Substitutions in a nanobody directed at a bAvd-like domain-containing protein

The site on this target, a bAvd-like domain-containing protein from Desulfobacterales, poses a problem of mixed chemistry. Its helices place leucine, isoleucine and tyrosine side chains beside a run of glutamates and aspartates, so a binder faces nonpolar surface and negative charge at close quarters. All structures and outcomes described here are computed predictions, plausible but not verified by measurement.

Target sequence: MTLQTGDIHALTRVYDLLLWIIPVLEKYPKTQKFLLADRIETGLLDIQDLLLQAVYTKQKLQALHQSNMRLEQIRFLIRLSKDLRFLGLKQYEHASGRVDEIGREIGGWIRHCRGRETQ

Starting nanobody sequence: QVQLQESGGGLVQAGGSLRLSCAKSGRELVLSYMGWFRQAPGKEREFVAAIRLLWGITNYADSVKGRFTILRDKGMNTAYLQMNSLEPEDTAVYYCAASLGRPLTLTNARFWGQGTQVTVSS

Here is the predicted structure of the unmutated complex.
């Protein structure tokens, strides 16, 4: 099975964000580890799993759309982390930029799948 | 693809100890949980222990609680199962498993090792 370009980029971007953000999440206040930090980590891991599923399923659009919905939830939680001052401005800008990049990769993948489906 | 490789199995006398290791290699993915299941001949595969890699939170089957300890390395690529006070009932093939985003269960495990035999003699 040959991996698609979008698959490689999207999974790589999610992996890189996870590696960067996990040490950051470990520093959230103890009371927030099981509320905010846990939800961010779990949501990103869910996206990783959904993208991996999209590699192996013929109905890729369902997994990709679910990934998008979870990514929007992650974007909100990252903004909330900044507003609550758990992230500094530079950390927020970096994380937000990584989320935007992931969104572009998933969006491109969705358009590719729809182009093949409608043609 | 992700590969899980167990090591440390073998033959041990009742009351003895063994330490299993499980190392992740292959495709760069972040795992949420790592752990062990075991399967004795003629029985269903059963949960033994799991660890949530980010937070270090552990969970154990009642049959091994207090005797087995699951540990992780800081790189989150290796898990260890320290098995103390081994009994003949612990004889089984021990399989390393990992999950993505969900607690480790038979249905949520995305990756499995090939298994390592643990035999406890009287």
């Amino acid at each position: 099975m040959t991996l698609q370009t979008g698959d490689i980029h999207a999974l790589t971007r999610v992996y890189d964000l996870l590696l960067w953000i996990i040490p950051v999440l470990e520093k959230y206040p103890k009371t927030q580890k099981f509320l905010l930090a846990d939800r961010i980590e779990t949501g990103l891991l869910d996206i990783q799993d959904l993208l991996l599923q999209a590699v192996y399923t013929k109905q890729k659009l369902q997994a990709l759309h679910q990934s998008n919905m979870r990514l929007e939830q992650i974007r909100f939680l990252i903004r909330l982390s900044k507003d609550l001052r758990f992230l500094g401005l530079k950390q927020y800008e970096h994380a937000s930029g990584r989320v935007d990049e992931i969104g572009r990769e998933i969006g491109g993948w969705i358009r590719h799948c729809r182009g093949r489906e409608t043609q | 693809q992700v590969q899980l490789q167990e090591s440390g199995g073998g033959l041990v006398q009742a009351g003895g100890s063994l330490r299993l290791s499980c190392a992740k290699s292959g495709r760069e993915l972040v795992l949420s949980y790592m752990g062990w299941f075991r399967q004795a001949p003629g029985k269903e595969r059963e949960f033994v222990a799991a660890i949530r890699l980010l937070w270090g939170i552990t969970n154990y089957a009642d049959s091994v609680k207090g005797r087995f300890t699951i540990l992780r390395d800081k790189g989150m690529n290796t898990a260890y199962l320290q098995m103390n006070s081994l009994e003949p009932e612990d004889t089984a093939v021990y399989y390393c498993a990992a999950s993505l985003g969900r607690p480790l269960t038979l249905t949520n495990a995305r990756f499995w090792g090939q298994g390592t035999q643990v035999t406890v003699s009287s």

Residues are numbered sequentially along each chain, not by an antibody scheme. In the starting design, which is the first lead, CDR1 covers the nonpolar patch formed by target Y15, L18, L45 and L52. In CDR2, binder R52 forms salt bridges with target D38 and E41, while binder L54, W55 and I57 rest on the surrounding surface. In CDR3, binder R102 and R110 pair with target D46 and D49, respectively. Every substitution below is in the binder.

When L100P/R110K is modeled, the complex with the target is strongly destabilized. In the current lead, both CDR3 residues engage target D49, L100 by packing and R110 through a salt bridge. The mutant has no reliable predicted pose. Proline may distort the loop, and lysine keeps the charge without arginine's hydrogen-bonding geometry, but the two effects cannot be separated.

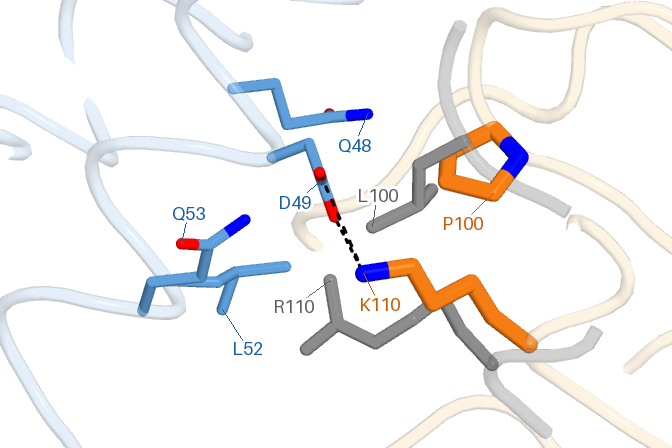
L100P/R110K near target Q48, D49, L52 and Q53, with old side chains in gray, new ones in orange and target residues in blue. Each close-up shows one of several predicted models, with close polar atoms joined by dashes; the text goes by what most predictions agree on, which may be fewer bonds.

Predicted affinity following S32H, with the current lead as reference, decreases. Binder S32 in CDR1 only grazes target L45, and the histidine mutant cannot be placed on the target with confidence. The larger ring may be hard to accommodate among the side chains of this design.

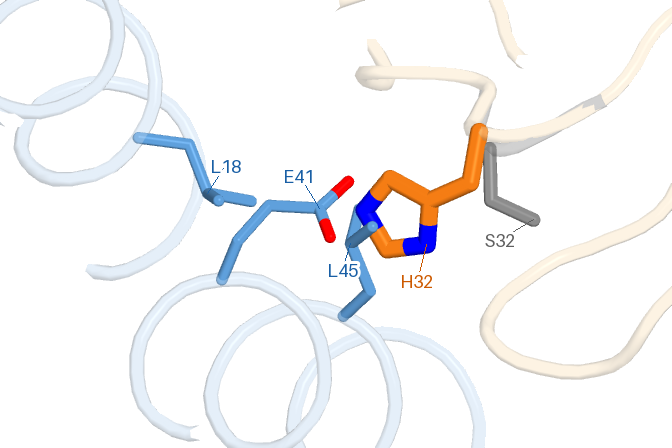
S32H with target L18, E41 and L45.

The E28Y/W55Q change seems to hurt predicted binding badly. Binder E28 lies against target Y15, and binder W55 spreads over target E26, K33 and A37. No dependable arrangement emerges for the mutant. Glutamine lacks the broad, flat surface of an indole, which is a plausible cause, although the bulky tyrosine may also contribute.

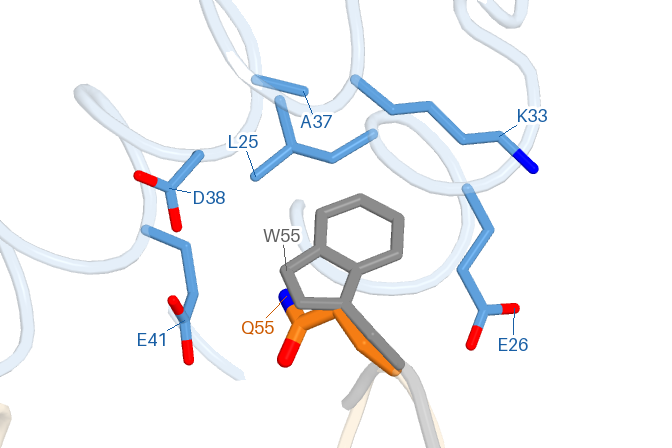
W55Q, from the E28Y/W55Q mutant, with target E26, K33, A37 and their neighbors.

When S32H/W55Q is modeled, the complex is greatly destabilized. The mutant replaces the serine near target L45 and the tryptophan on target E26, K33 and A37, and its position on the target is uncertain. The loss is larger than with S32H alone, which suggests that removing the tryptophan carries a cost of its own.

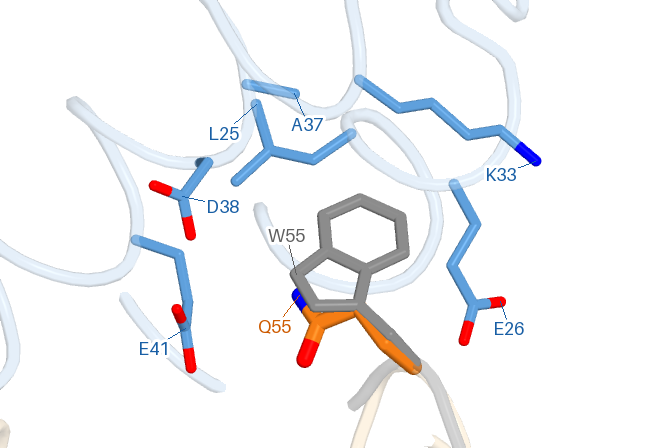
W55Q, from the S32H/W55Q mutant, beside target E26, K33, A37 and D38.

Following G101D/F111L, predicted affinity falls far below that of the current lead. Binder G101 sits just at the edge of target T42, L45 and D46, and binder F111 brushes target L52. The mutant yields no trustworthy contacts. An aspartate here could be repelled by target D46 or restrict a backbone that relies on glycine, but its effect is not isolated from that of F111L.

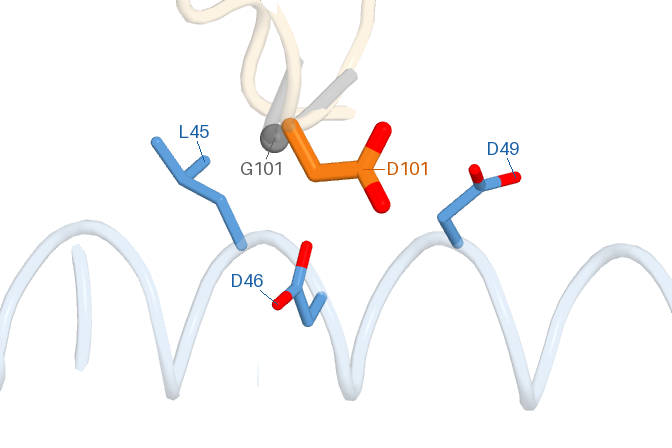
G101D with target L45, D46 and D49.

The V30I/L54S change seems to help predicted binding. Binder I30 keeps the valine's packing against target Y15, L18 and L45 and its backbone hydrogen bond to target Q48, and it also reaches target L19. In CDR2, the leucine that lay against target I22 and E41 gives way to a serine that hydrogen-bonds to E41. One substitution appears to fill the nonpolar patch more fully and the other gives a carboxylate a polar partner, so either or both may account for the gain. This mutant becomes the current lead.

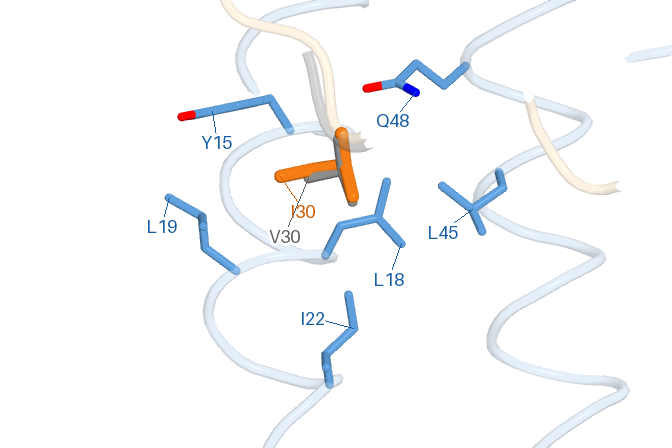
V30I among target Y15, L18, L19, I22, L45 and Q48.

When L29E/L100T is modeled on this lead, the complex is severely destabilized. Binder L29 rests on target Q48 and L52, and binder L100 on target D49. With both leucines replaced, no well-defined pose is found. Glutamate brings charge to a partly nonpolar surface on an already acidic face, and threonine offers less reach than leucine. Either could be responsible.

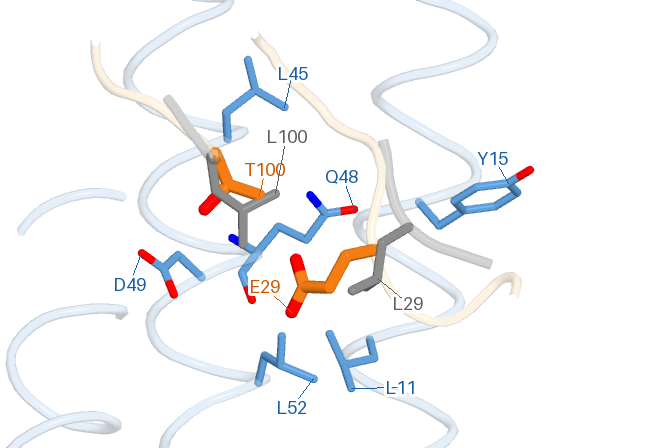
L29E/L100T with target Y15, Q48, D49, L52 and nearby residues.

Predicted affinity following S54G/F111G decreases relative to the current lead. Binder G54 gives up the serine's hydrogen bond to target E41 and makes only glancing contact with target I22. Binder W55 picks up a hydrogen bond to target E41, while binder I30 loses its contact with target L19. Binder position 111 has no consistent target contact before or after. The lost interactions may explain the decline, as may the added flexibility of two glycines.

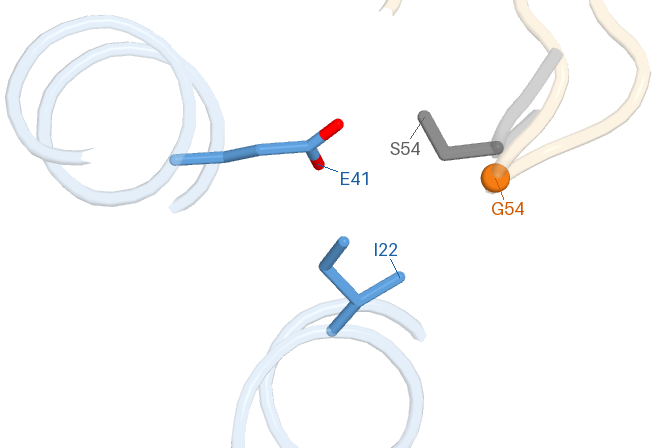
S54G with target I22 and E41.

The R110Q change seems to hurt predicted binding. The binder's glutamine still reaches target D49, but a neutral hydrogen bond replaces the salt bridge. Because this substitution is made alone, it suggests that a positively charged partner suits this aspartate better than a merely polar one.

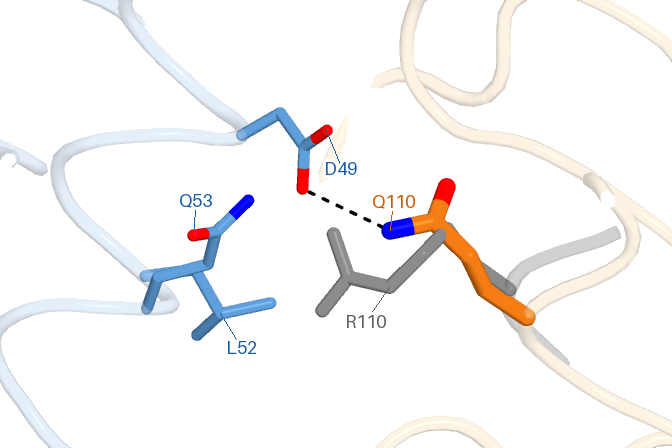
R110Q with target D49, L52 and Q53.

When T107S is modeled, the stability of the complex is essentially unaffected. Neither threonine nor serine at this CDR3 position makes lasting contact with the target, so the missing methyl group probably matters little. A hydrogen bond appears between binder W55 and target E41 without evident benefit. The substitution is not carried forward.

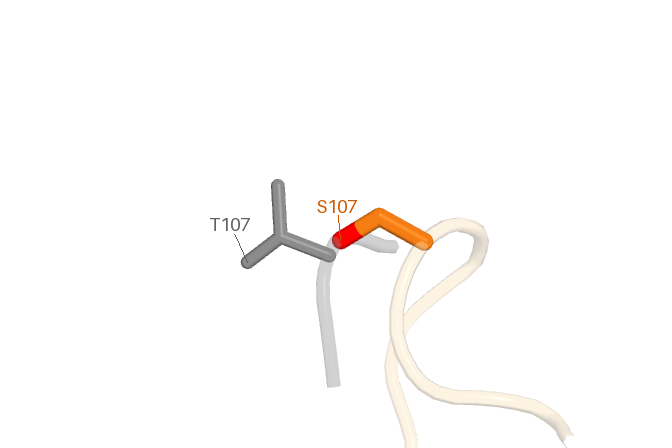
T107S, with no target residue close enough to be drawn.

Following I30E, predicted affinity drops sharply from that of the current lead. Binder I30 is surrounded by target Y15, L18, L19 and L45, and the glutamate mutant has no credible docked position. A carboxylate in this setting would have to shed water without meeting a compensating charge. That inference fits the acceptance of both valine and isoleucine at the same position.

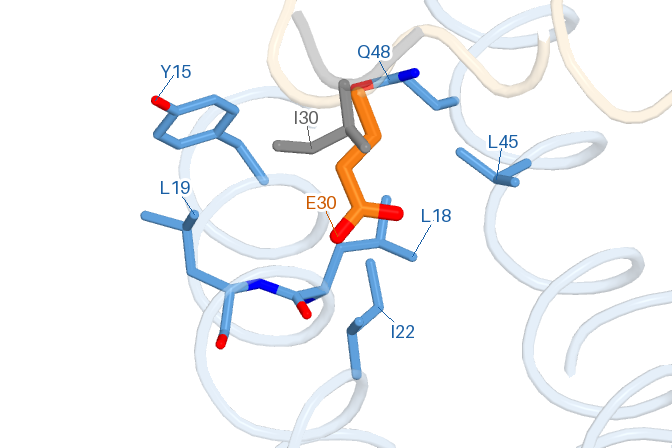
I30E among target Y15, L18, L19, I22, L45 and Q48.

The S32H change, now made on the lead carrying V30I/L54S, seems to help predicted binding. Binder H32 packs against target L45, which the serine scarcely reached, and binder S54 gains contact with target I22. The same substitution is unfavorable in the starting design, so its effect depends on V30I, L54S or both. One possibility is that the smaller residue at binder position 54 lets the loops settle with room for the ring. The mutant becomes the current lead.

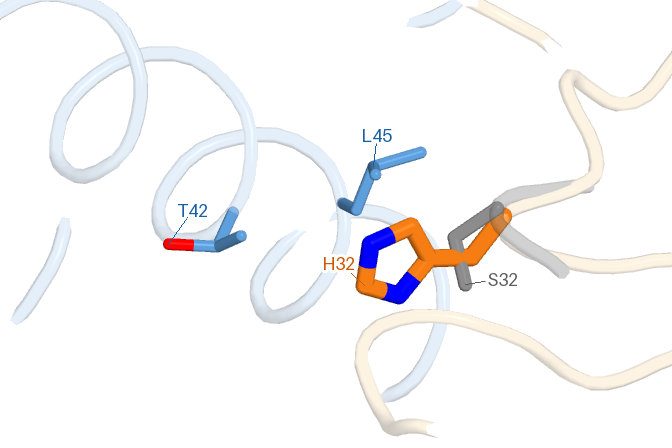
S32H with target T42 and L45.

When W55G/R110E is modeled, the complex is heavily destabilized. In the current lead, binder W55 covers target E26, K33, F34, A37 and D38, and binder R110 pairs with target D49. The mutant cannot be positioned reliably. Glycine removes the entire aromatic side chain, and glutamate would set one negative charge against another. Both are likely to be costly, although their shares are unknown.

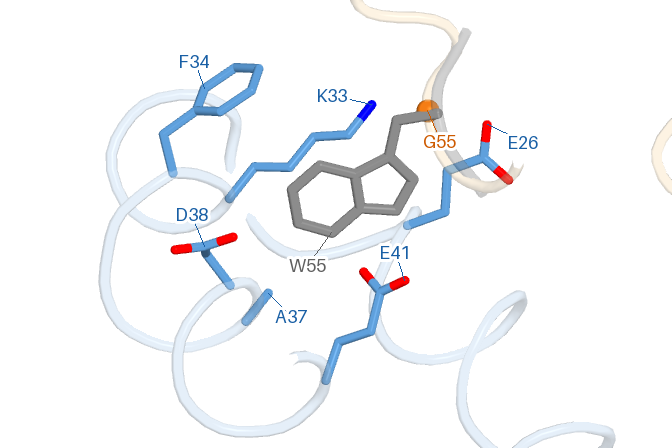
W55G with target E26, K33, F34, A37, D38 and E41.

Predicted affinity following E28P/S99T, with the current lead as reference, increases. Binder P28 lies against target Y15 as the glutamate did, and binder position 99 makes no persistent target contact as either serine or threonine. The contacts therefore do not explain the gain. Proline may stiffen CDR1, removing a negative charge may suit the acidic target, or threonine may support CDR3 from within. Both substitutions are carried into the current lead.

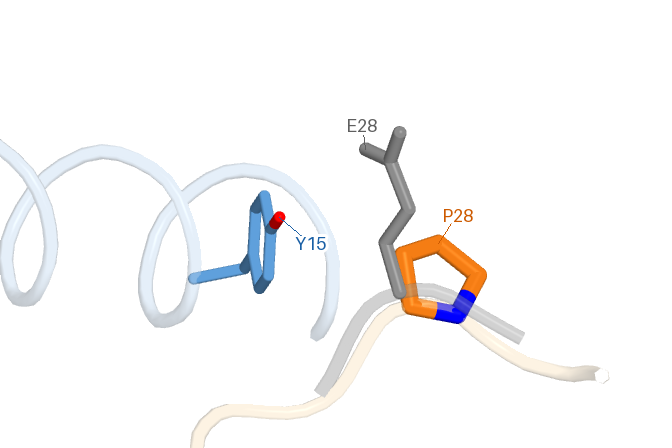
E28P beside target Y15.

The L29D change seems to hurt predicted binding severely. Binder L29 packs against target Q48 and L52, and with aspartate in its place no clear binding mode remains. A short, charged side chain is probably unable to reproduce the leucine's nonpolar contact. This single substitution agrees with the result for L29E/L100T and shows that an acid at position 29 can be enough to disrupt the modeled complex.

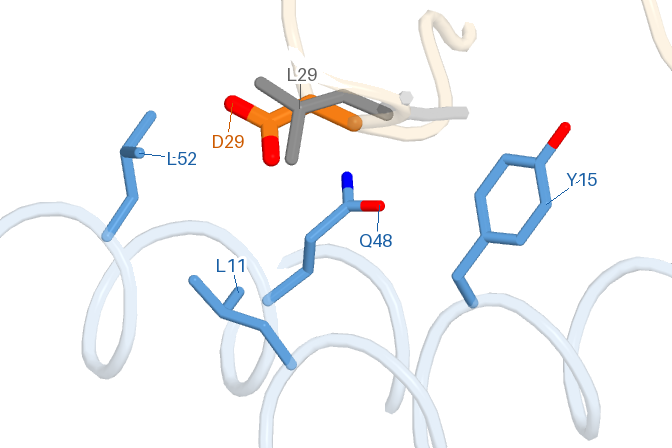
L29D with target L11, Y15, Q48 and L52.

The best design overall carries E28P/V30I/S32H/L54S/S99T and is predicted to bind far better than the starting nanobody.

Final nanobody sequence: QVQLQESGGGLVQAGGSLRLSCAKSGRPLILHYMGWFRQAPGKEREFVAAIRLSWGITNYADSVKGRFTILRDKGMNTAYLQMNSLEPEDTAVYYCAATLGRPLTLTNARFWGQGTQVTVSS

Its interface is modeled with confidence. In addition to the loop contacts, the binder's framework contributes a hydrogen bond from Q1 to target Y56 and packing of M76 against target I22. The starting salt bridge between binder R102 and target D46 is not among the final contacts.

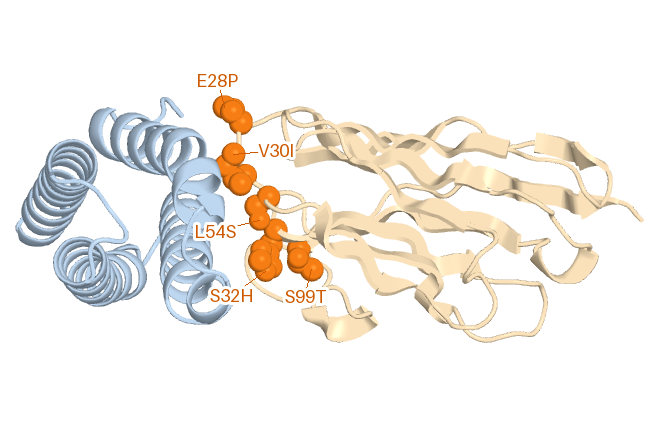
The whole final complex, with the target in pale blue, the binder in pale orange and the side chains that differ from the start as orange spheres.

The predictions favor a binder that covers the target's nonpolar patch with nonpolar CDR1 side chains. These are a leucine at binder position 29 against target Q48 and L52, and an isoleucine at binder position 30 among target Y15, L18, L19 and L45, with its backbone hydrogen-bonded to target Q48. Histidine at binder position 32 adds packing on target L45, but is favored only once I30 and S54 are present in the binder. Binder P28 and T99 are favored as a pair, for reasons that remain uncertain.

Along the acidic stretch, the favored design keeps an arginine at binder position 110 for target D49 and a small hydrogen-bonding serine at binder position 54 for target E41. Binder R52 bridges target D38 and E41 in both the starting and final designs, although no mutant tests it. A large aromatic side chain at binder position 55 appears to suit the surface around target E26, K33, F34 and A37. The predictions argue most directly against acidic residues at binder positions 29 and 30 and against neutralizing position 110. On the evidence of paired substitutions only, they also discourage shrinking binder W55, replacing binder L100 or F111, and placing an acid at binder position 101 beside target D46.